# Side-chain replacements in a minibinder against a YlxR family protein

The target was a small YlxR family protein from Clostridia.

Target sequence: MPRIKKIPKRICVGCKETKNKKEMIRIVRTPDGEVKIDITGKMSGRGAYICRSKECLQTALAGKYLERALQVELPQDLAVDLEKMILGESS

Its site was largely helical, with hydrophobic side chains lying among charged and polar ones, and was bordered by loop residues. An 83-residue minibinder met it with two helices.

Starting binder: LSKRERKLNRLVSYLRVMVRLAENDMKKGSSRRKLETDYKFVRFRYNELKRFVKKYGSSPEAEYQLREGKRVLKRLKRAIKAQ

Predicted starting complex, target first:
Amino acid sequence: MPRIKKIPKRICVGCKETKNKKEMIRIVRTPDGEVKIDITGKMSGRGAYICRSKECLQTALAGKYLERALQVELPQDLAVDLEKMILGESS
Amino acid sequence: LSKRERKLNRLVSYLRVMVRLAENDMKKGSSRRKLETDYKFVRFRYNELKRFVKKYGSSPEAEYQLREGKRVLKRLKRAIKAQ
Repeated sequence: MPRIKKIPKRICVGCKETKNKKEMIRIVRTPDGEVKIDITGKMSGRGAYICRSKECLQTALAGKYLERALQVELPQDLAVDLEKMILGESS
Repeated sequence: LSKRERKLNRLVSYLRVMVRLAENDMKKGSSRRKLETDYKFVRFRYNELKRFVKKYGSSPEAEYQLREGKRVLKRLKRAIKAQ
């Protein structure tokens, strides 16, 4: 029997730290060139990851980190959708 | 939509998100350090949108968001000073 599987790790494009990918939000560029938030983790395409935190979102949006990681122009709604996921409904 | 219009809409969205994140921190009574970070990011996106609008033209949505950005920058300065 193989040893315990390694937990997959990815680099957050915001804070640049390596973390378990299950703790992060995956943004994917699909083969069709669309940019989507991958809630299931099963979408096809190249992924970029950010921590589920305001600070990492702020940093990723301030830089070109997501655009560089995905090599595509970001849709206008992506920033709003990410903010909603991290903050939930405004209180 | 043209490439210019898509960029305008994207820049408006970025500033809107930075403003909402800063407002959330102010509502929660976040630390001075967090508020200073919020100020930096709102200012960056405010100036970026303002430059783009000056060069390429505005929209009602961009004007609204610039007013909100300016208001939030003033509120952040006051909140940071009060700490």

All structures were modelled, and all effects on binding were computed from those models rather than measured. Each design altered the template, meaning the best binder up to that point, and was compared with it. Residues below are the binder's unless assigned to the target.

## Design 1

Val17Ile and Arg20Thr changed the first helix. Val17 had nestled against target Leu61, Ala79, Val80 and Glu83, while Arg20 formed a salt bridge with that glutamate. The variant was predicted to bind far less strongly than the template. No reliable pose emerged, so crowding by the larger isoleucine was only a possible cause.

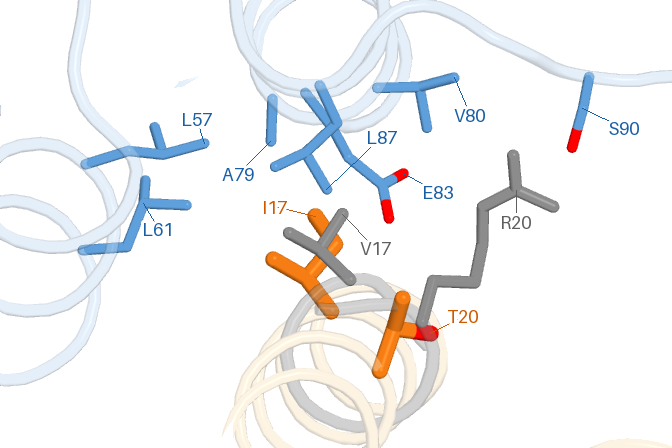
Val17Ile and Arg20Thr near target Leu61, Ala79, Val80 and Glu83, with old side chains gray, new ones orange and target residues blue. Each close-up shows one of several predicted models, with close polar atoms joined by dashes; a bond that most other predictions lack is treated as absent in the text.

## Design 2

This design combined Arg6His, Arg10Lys, Ser13Leu and Phe41Val. Arg6 and Arg10 had paired with target Glu73 and Glu67, respectively. Ser13 hydrogen-bonded to the backbone of target Gln76, and Phe41 covered target Gln58, Thr59 and Ala62. In the prediction, it came out far behind the template. Its placement was uncertain; polar contacts and aromatic packing may both have suffered.

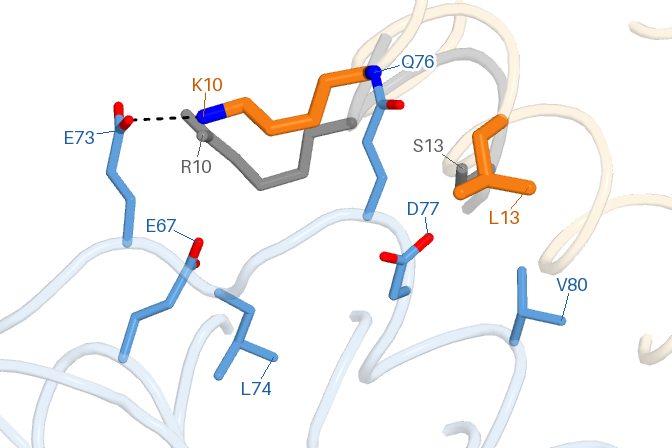
Arg10Lys and Ser13Leu near target Glu67, Glu73, Leu74 and Gln76.

## Design 3

Arg10Lys was paired with Phe41Glu. Besides its salt bridge, Arg10 had touched target Leu74, while Phe41 lay over target Ala62 and its neighbours. The binder was expected to grip much worse. The model could not place it dependably. Lysine kept the charge, but glutamate was plausibly a poor substitute for a nonpolar ring.

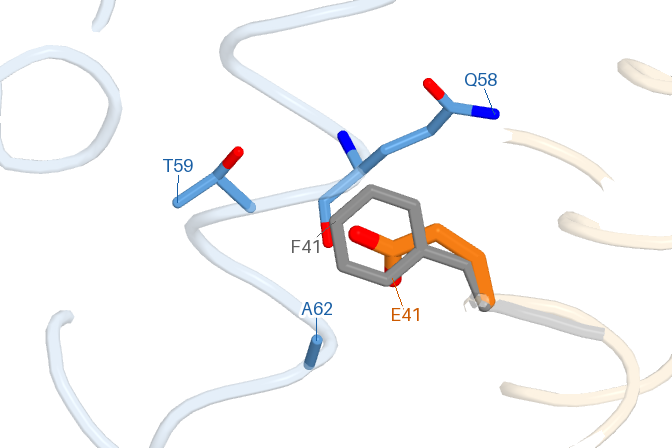
Phe41Glu, overlaid on the template's pose, beside target Gln58, Thr59 and Ala62.

## Design 4

The replacements were Tyr14Met, Val17Asn, Asp38Glu and Phe41Ser. Tyr14 and Val17 had shared target Leu61 and Ala79, while Asp38 and Phe41 both met target Gln58, the aspartate through a hydrogen bond. The computed interaction became far weaker. No trustworthy pose remained, perhaps because too much hydrophobic surface had gone at once.

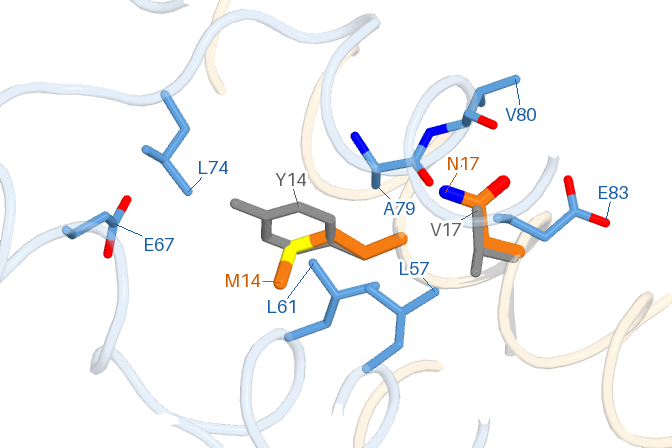
Val17Asn and Tyr14Met, overlaid on the template's pose, near target Leu61, Ala79 and Val80.

## Design 5

Arg16Lys changed a residue that only grazed target Val80, and Arg20Leu changed the salt-bridge partner of target Glu83. Predicted binding moved neither up nor down, and the template was kept. Lys16 still grazed the valine, and Leu20 rested against the glutamate. The salt bridge therefore seemed dispensable, at least with leucine preserving the packing.

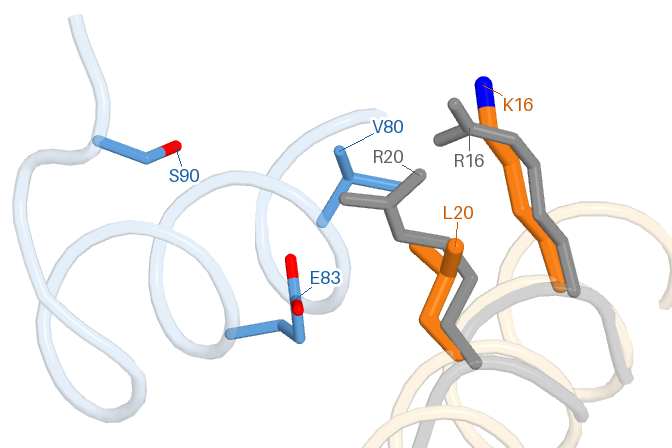
Arg20Leu and Arg16Lys near target Val80 and Glu83.

## Design 6

Leu21Phe and Asn24Tyr introduced two aromatic rings. Leu21 had lain against target Lys54, Gln58 and Leu87, and Asn24 against that same leucine. Predicted binding improved greatly, and this design became the template.

Phe21 kept the old contacts and also reached target Leu57 and Glu83, while Tyr24 stayed on target Leu87. Elsewhere, Tyr14 gained a hydrogen bond to target Glu67, Arg16 settled against target Val80, and Val17 lost touch with target Leu61. The rings probably filled this end of the site more completely, though their separate contributions were unknown.

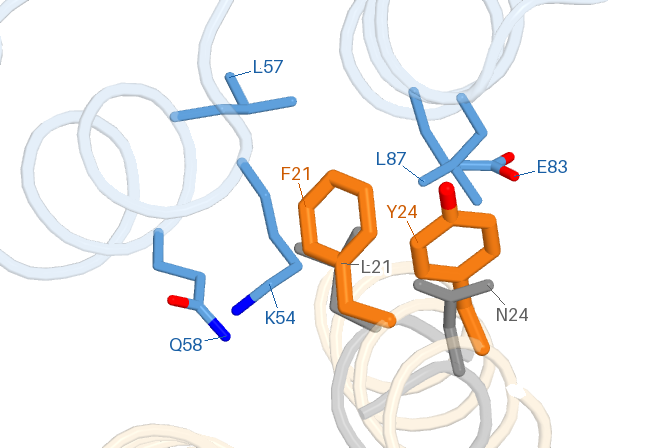
Leu21Phe and Asn24Tyr near target Lys54, Leu57, Gln58, Glu83 and Leu87.

## Design 7

Tyr14Ile and Arg16Met came next. Tyr14 had combined packing on target Leu61 and Ala79 with its hydrogen bond to target Glu67, and Arg16 leaned on target Val80. The variant was predicted to bind much less strongly than the template.

Ile14 made no lasting contact, and Met16 only brushed the valine. Arg6 also lost its salt bridge to target Glu73, and Arg10 its packing on target Leu74. Isoleucine, shorter and without a hydroxyl, probably could not span the gap that tyrosine had filled.

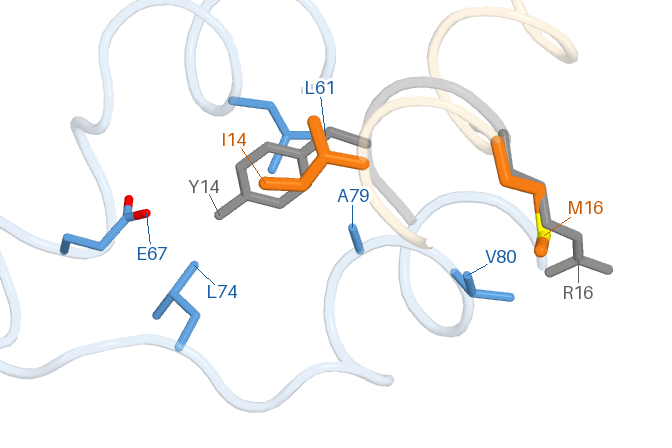
Tyr14Ile and Arg16Met near target Leu61, Glu67, Ala79 and Val80.

## Design 8

This design carried Arg10Tyr and Tyr24Arg. In the template, Arg10 now paired with target Glu73 and touched target Leu74, while Tyr24 covered target Leu87. It finished far behind the template in the prediction. With no credible pose, either the lost salt bridge or the new positive charge near target Lys54 could have been responsible.

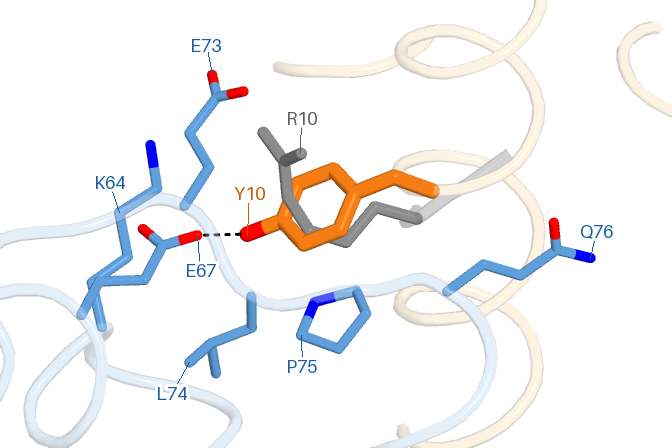
Arg10Tyr near target Glu67, Glu73 and Leu74.

## Design 9

Arg20Ser shortened the partner of target Glu83, and Phe41Tyr added a hydroxyl to the ring over target Gln58, Thr59 and Ala62. The modelled grip was worse. Ser20 touched and hydrogen-bonded to the glutamate, while Tyr41 traded packing on the threonine for a hydrogen bond. These bonds apparently did not repay the lost salt bridge and packing.

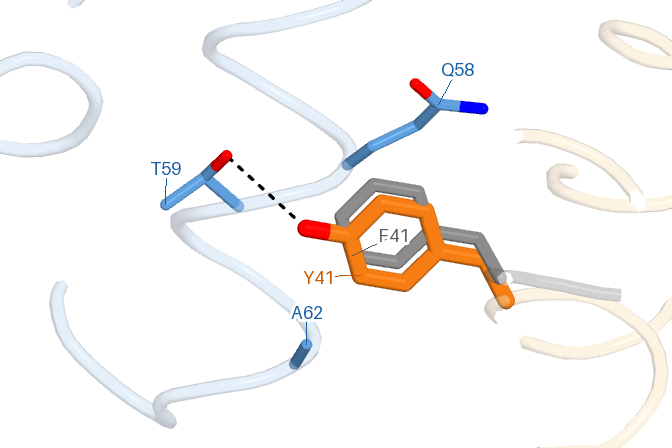
Phe41Tyr beside target Gln58, Thr59 and Ala62.

## Design 10

Arg10Lys, Tyr14Met, Arg20Gln and Asp25Leu ran along the first helix. The old residues had made polar contacts with target Glu73, Glu67, Glu83 and Lys54, respectively. The interaction was predicted to be far weaker than the template's. No convincing arrangement was found, possibly because several pairings with charged target residues were disturbed together.

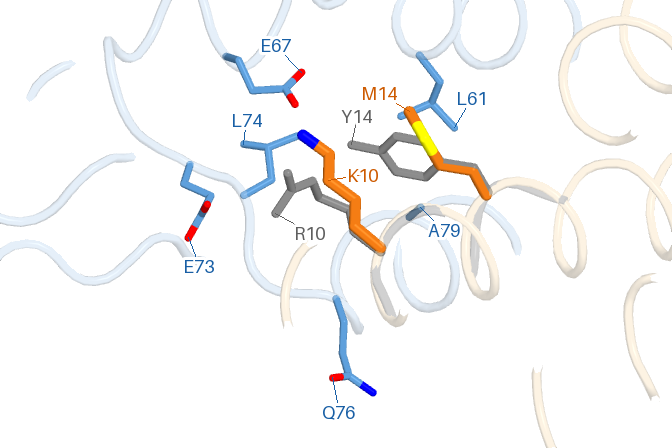
Tyr14Met and Arg10Lys, overlaid on the template's pose, near target Leu61, Glu67 and Glu73.

## Design 11

Ser13Asp, Arg16Pro and Arg20Phe accompanied Phe41Tyr. The old residues had met the target at the Gln76 backbone, Val80, Glu83 and the patch around Ala62, respectively. Per the model, binding moved sharply downward. The pose was unresolved, but proline tends to break helices and may have distorted the first one.

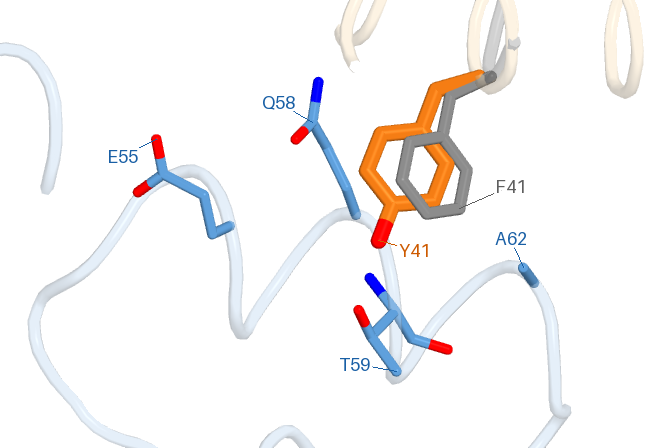
Phe41Tyr, overlaid on the template's pose, near target Glu55, Gln58, Thr59 and Ala62.

## Design 12

The replacements were Val17Glu, Phe21Val, Asp38Gln and Phe41Asn. Val17 had touched target Ala79, Val80 and Glu83, and both phenylalanines packed against target Gln58. Asp38 bonded to target Lys54 and Gln58. Predicted binding weakened severely. The binder could not be placed with confidence; losing two rings and putting an acid beside target Glu83 were both plausible causes.

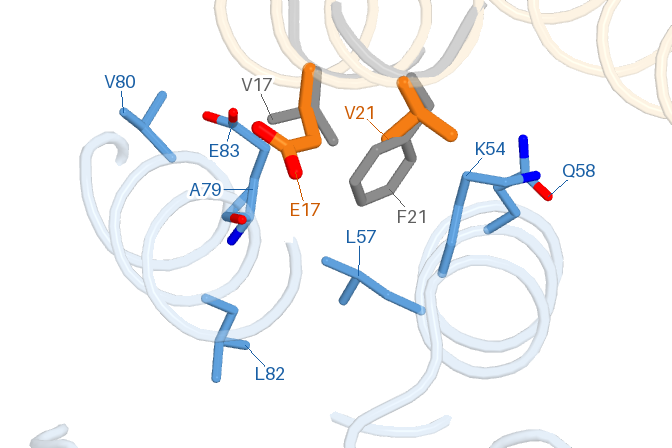
Val17Glu and Phe21Val, overlaid on the template's pose, near target Leu57, Val80 and Glu83.

## Design 13

Tyr24Asn restored the starting residue over target Leu87, and Phe44Lys changed a ring resting on target Ala62. The variant was expected to bind less strongly than the template.

Both new residues kept those contacts, and Asn24 hydrogen-bonded to target Lys54. However, that lysine lost its salt bridge with binder Asp38 and now lay near the like charge of binder Lys28. Less cover for the leucine and poorer charge pairing may both have mattered.

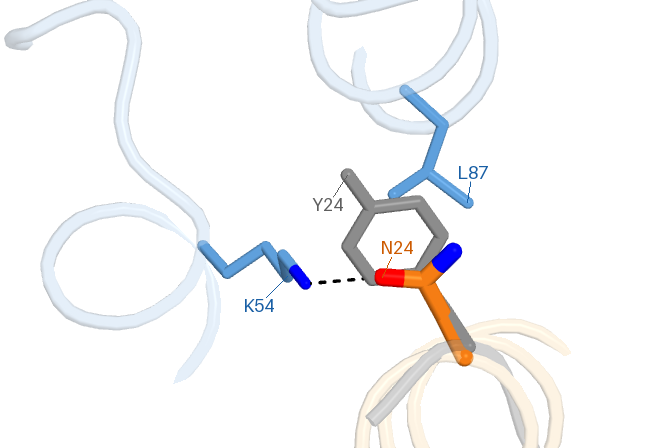
Tyr24Asn beside target Lys54 and Leu87.

## Design 14

This design combined Ser30Ala, Arg45His, Glu48Lys and Gln65Met. Of the old residues, only Arg45 had held a lasting contact, a hydrogen bond to the backbone of target Leu61. It came out ahead in the prediction and became the template.

His45 only skimmed target Leu61 and Ala62, Lys48 approached the like charge of target Lys64, and Arg16 lost its packing on target Val80. Ala30, in a loop, and Met65, in the third helix, stayed clear of the target. The contacts did not explain the gain.

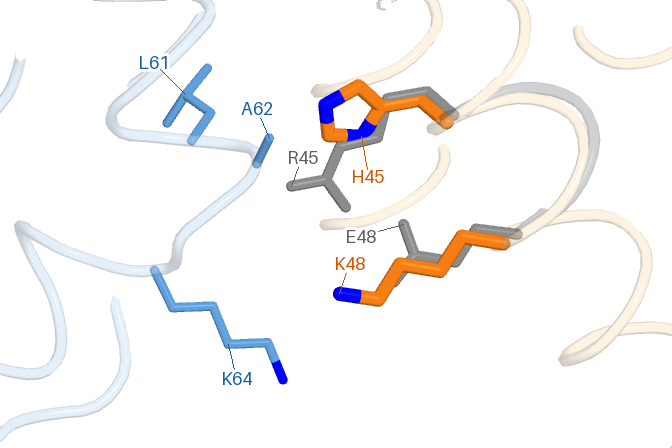
Arg45His and Glu48Lys near target Leu61, Ala62 and Lys64.

## Design 15

Phe44Lys returned with His45Ile. Phe44 had rested on target Ala62, which His45 only skimmed. The predicted grip was about the same, and the template was kept.

Both new residues packed against the alanine, and Val17 regained target Leu61. Lys48 moved away from target Lys64 and hydrogen-bonded to the alanine's backbone. Position 44 thus seemed able to accept lysine, which hinted that Tyr24Asn had been the costlier replacement in design 13.

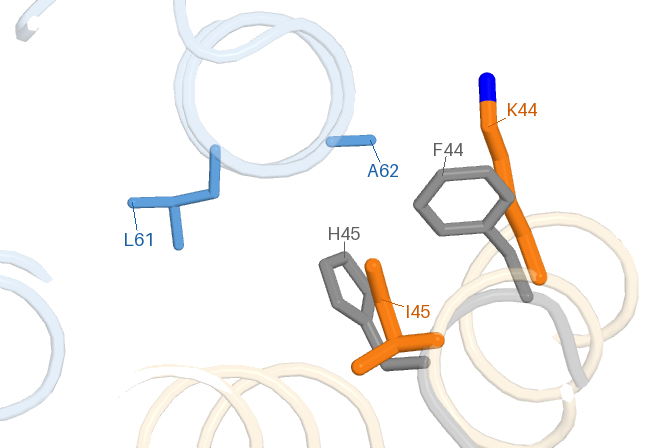
His45Ile and Phe44Lys beside target Leu61 and Ala62.

## Design 16

Phe41Asn and Phe44Val replaced the two rings around target Ala62, the first of which also met target Gln58 and Thr59. The computed interaction became much weaker. Asn41 retained only the glutamine, and Val44 made no lasting contact. The shorter side chains probably left the patch uncovered, a loss not offset by Lys48 leaving target Lys64.

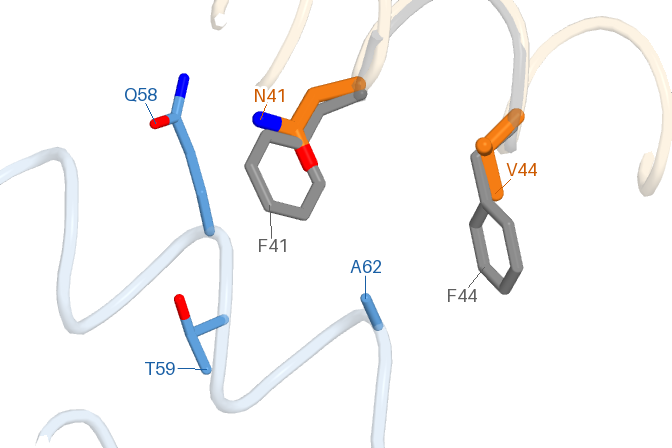
Phe41Asn and Phe44Val beside target Gln58, Thr59 and Ala62.

## Design 17

Arg6Thr, Tyr14Leu, Tyr24Leu and Phe41Trp were made together. The old residues had met the target at Glu73, at Leu61 and Glu67, at Leu87, and around Ala62, respectively. Modelled binding fell far below the template's. No dependable pose was obtained, so the lost polar contacts could not be separated from a possibly oversized tryptophan.

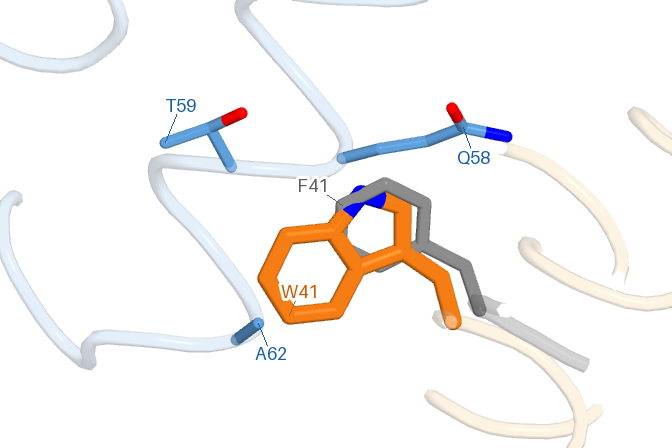
Phe41Trp beside target Gln58, Thr59 and Ala62.

## What the target favored

Design 14 was the best overall and was predicted to bind far more strongly than the starting binder. It carried Leu21Phe, Asn24Tyr, Ser30Ala, Arg45His, Glu48Lys and Gln65Met.

Final binder: LSKRERKLNRLVSYLRVMVRFAEYDMKKGASRRKLETDYKFVRFHYNKLKRFVKKYGSSPEAEYMLREGKRVLKRLKRAIKAQ

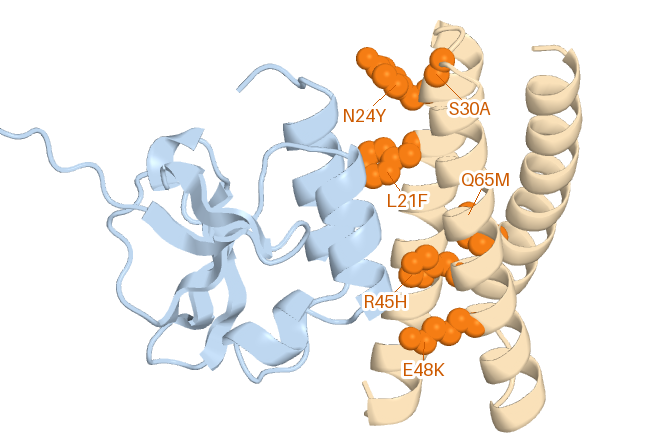
The final complex, with the target pale blue, the binder pale orange and side chains that differ from the start as orange spheres.

The predictions favored aromatic side chains along the target's helices: Phe21 reaching target Leu57, Tyr24 over target Leu87, Tyr14 spanning target Leu61 and Glu67, and Phe41 over target Gln58, Thr59 and Ala62. Compact, nonpolar Val17 sat among these contacts. Around them, the favored designs kept Arg6 and Arg10 at target Glu73, Ser13 at the target's Gln76 backbone, Asp25 at target Lys54 and Asp38 at target Gln58. Because replacements always came in groups, each individual preference remained an inference.

Positions 16, 20, 44 and 45 tolerated some changes, with leucine serving at 20 and lysine at 44 in particular combinations. The predictions argued against shrinking the key rings, placing polar residues at 17 or 41, putting proline in the first helix, and giving up packing for an extra hydrogen bond.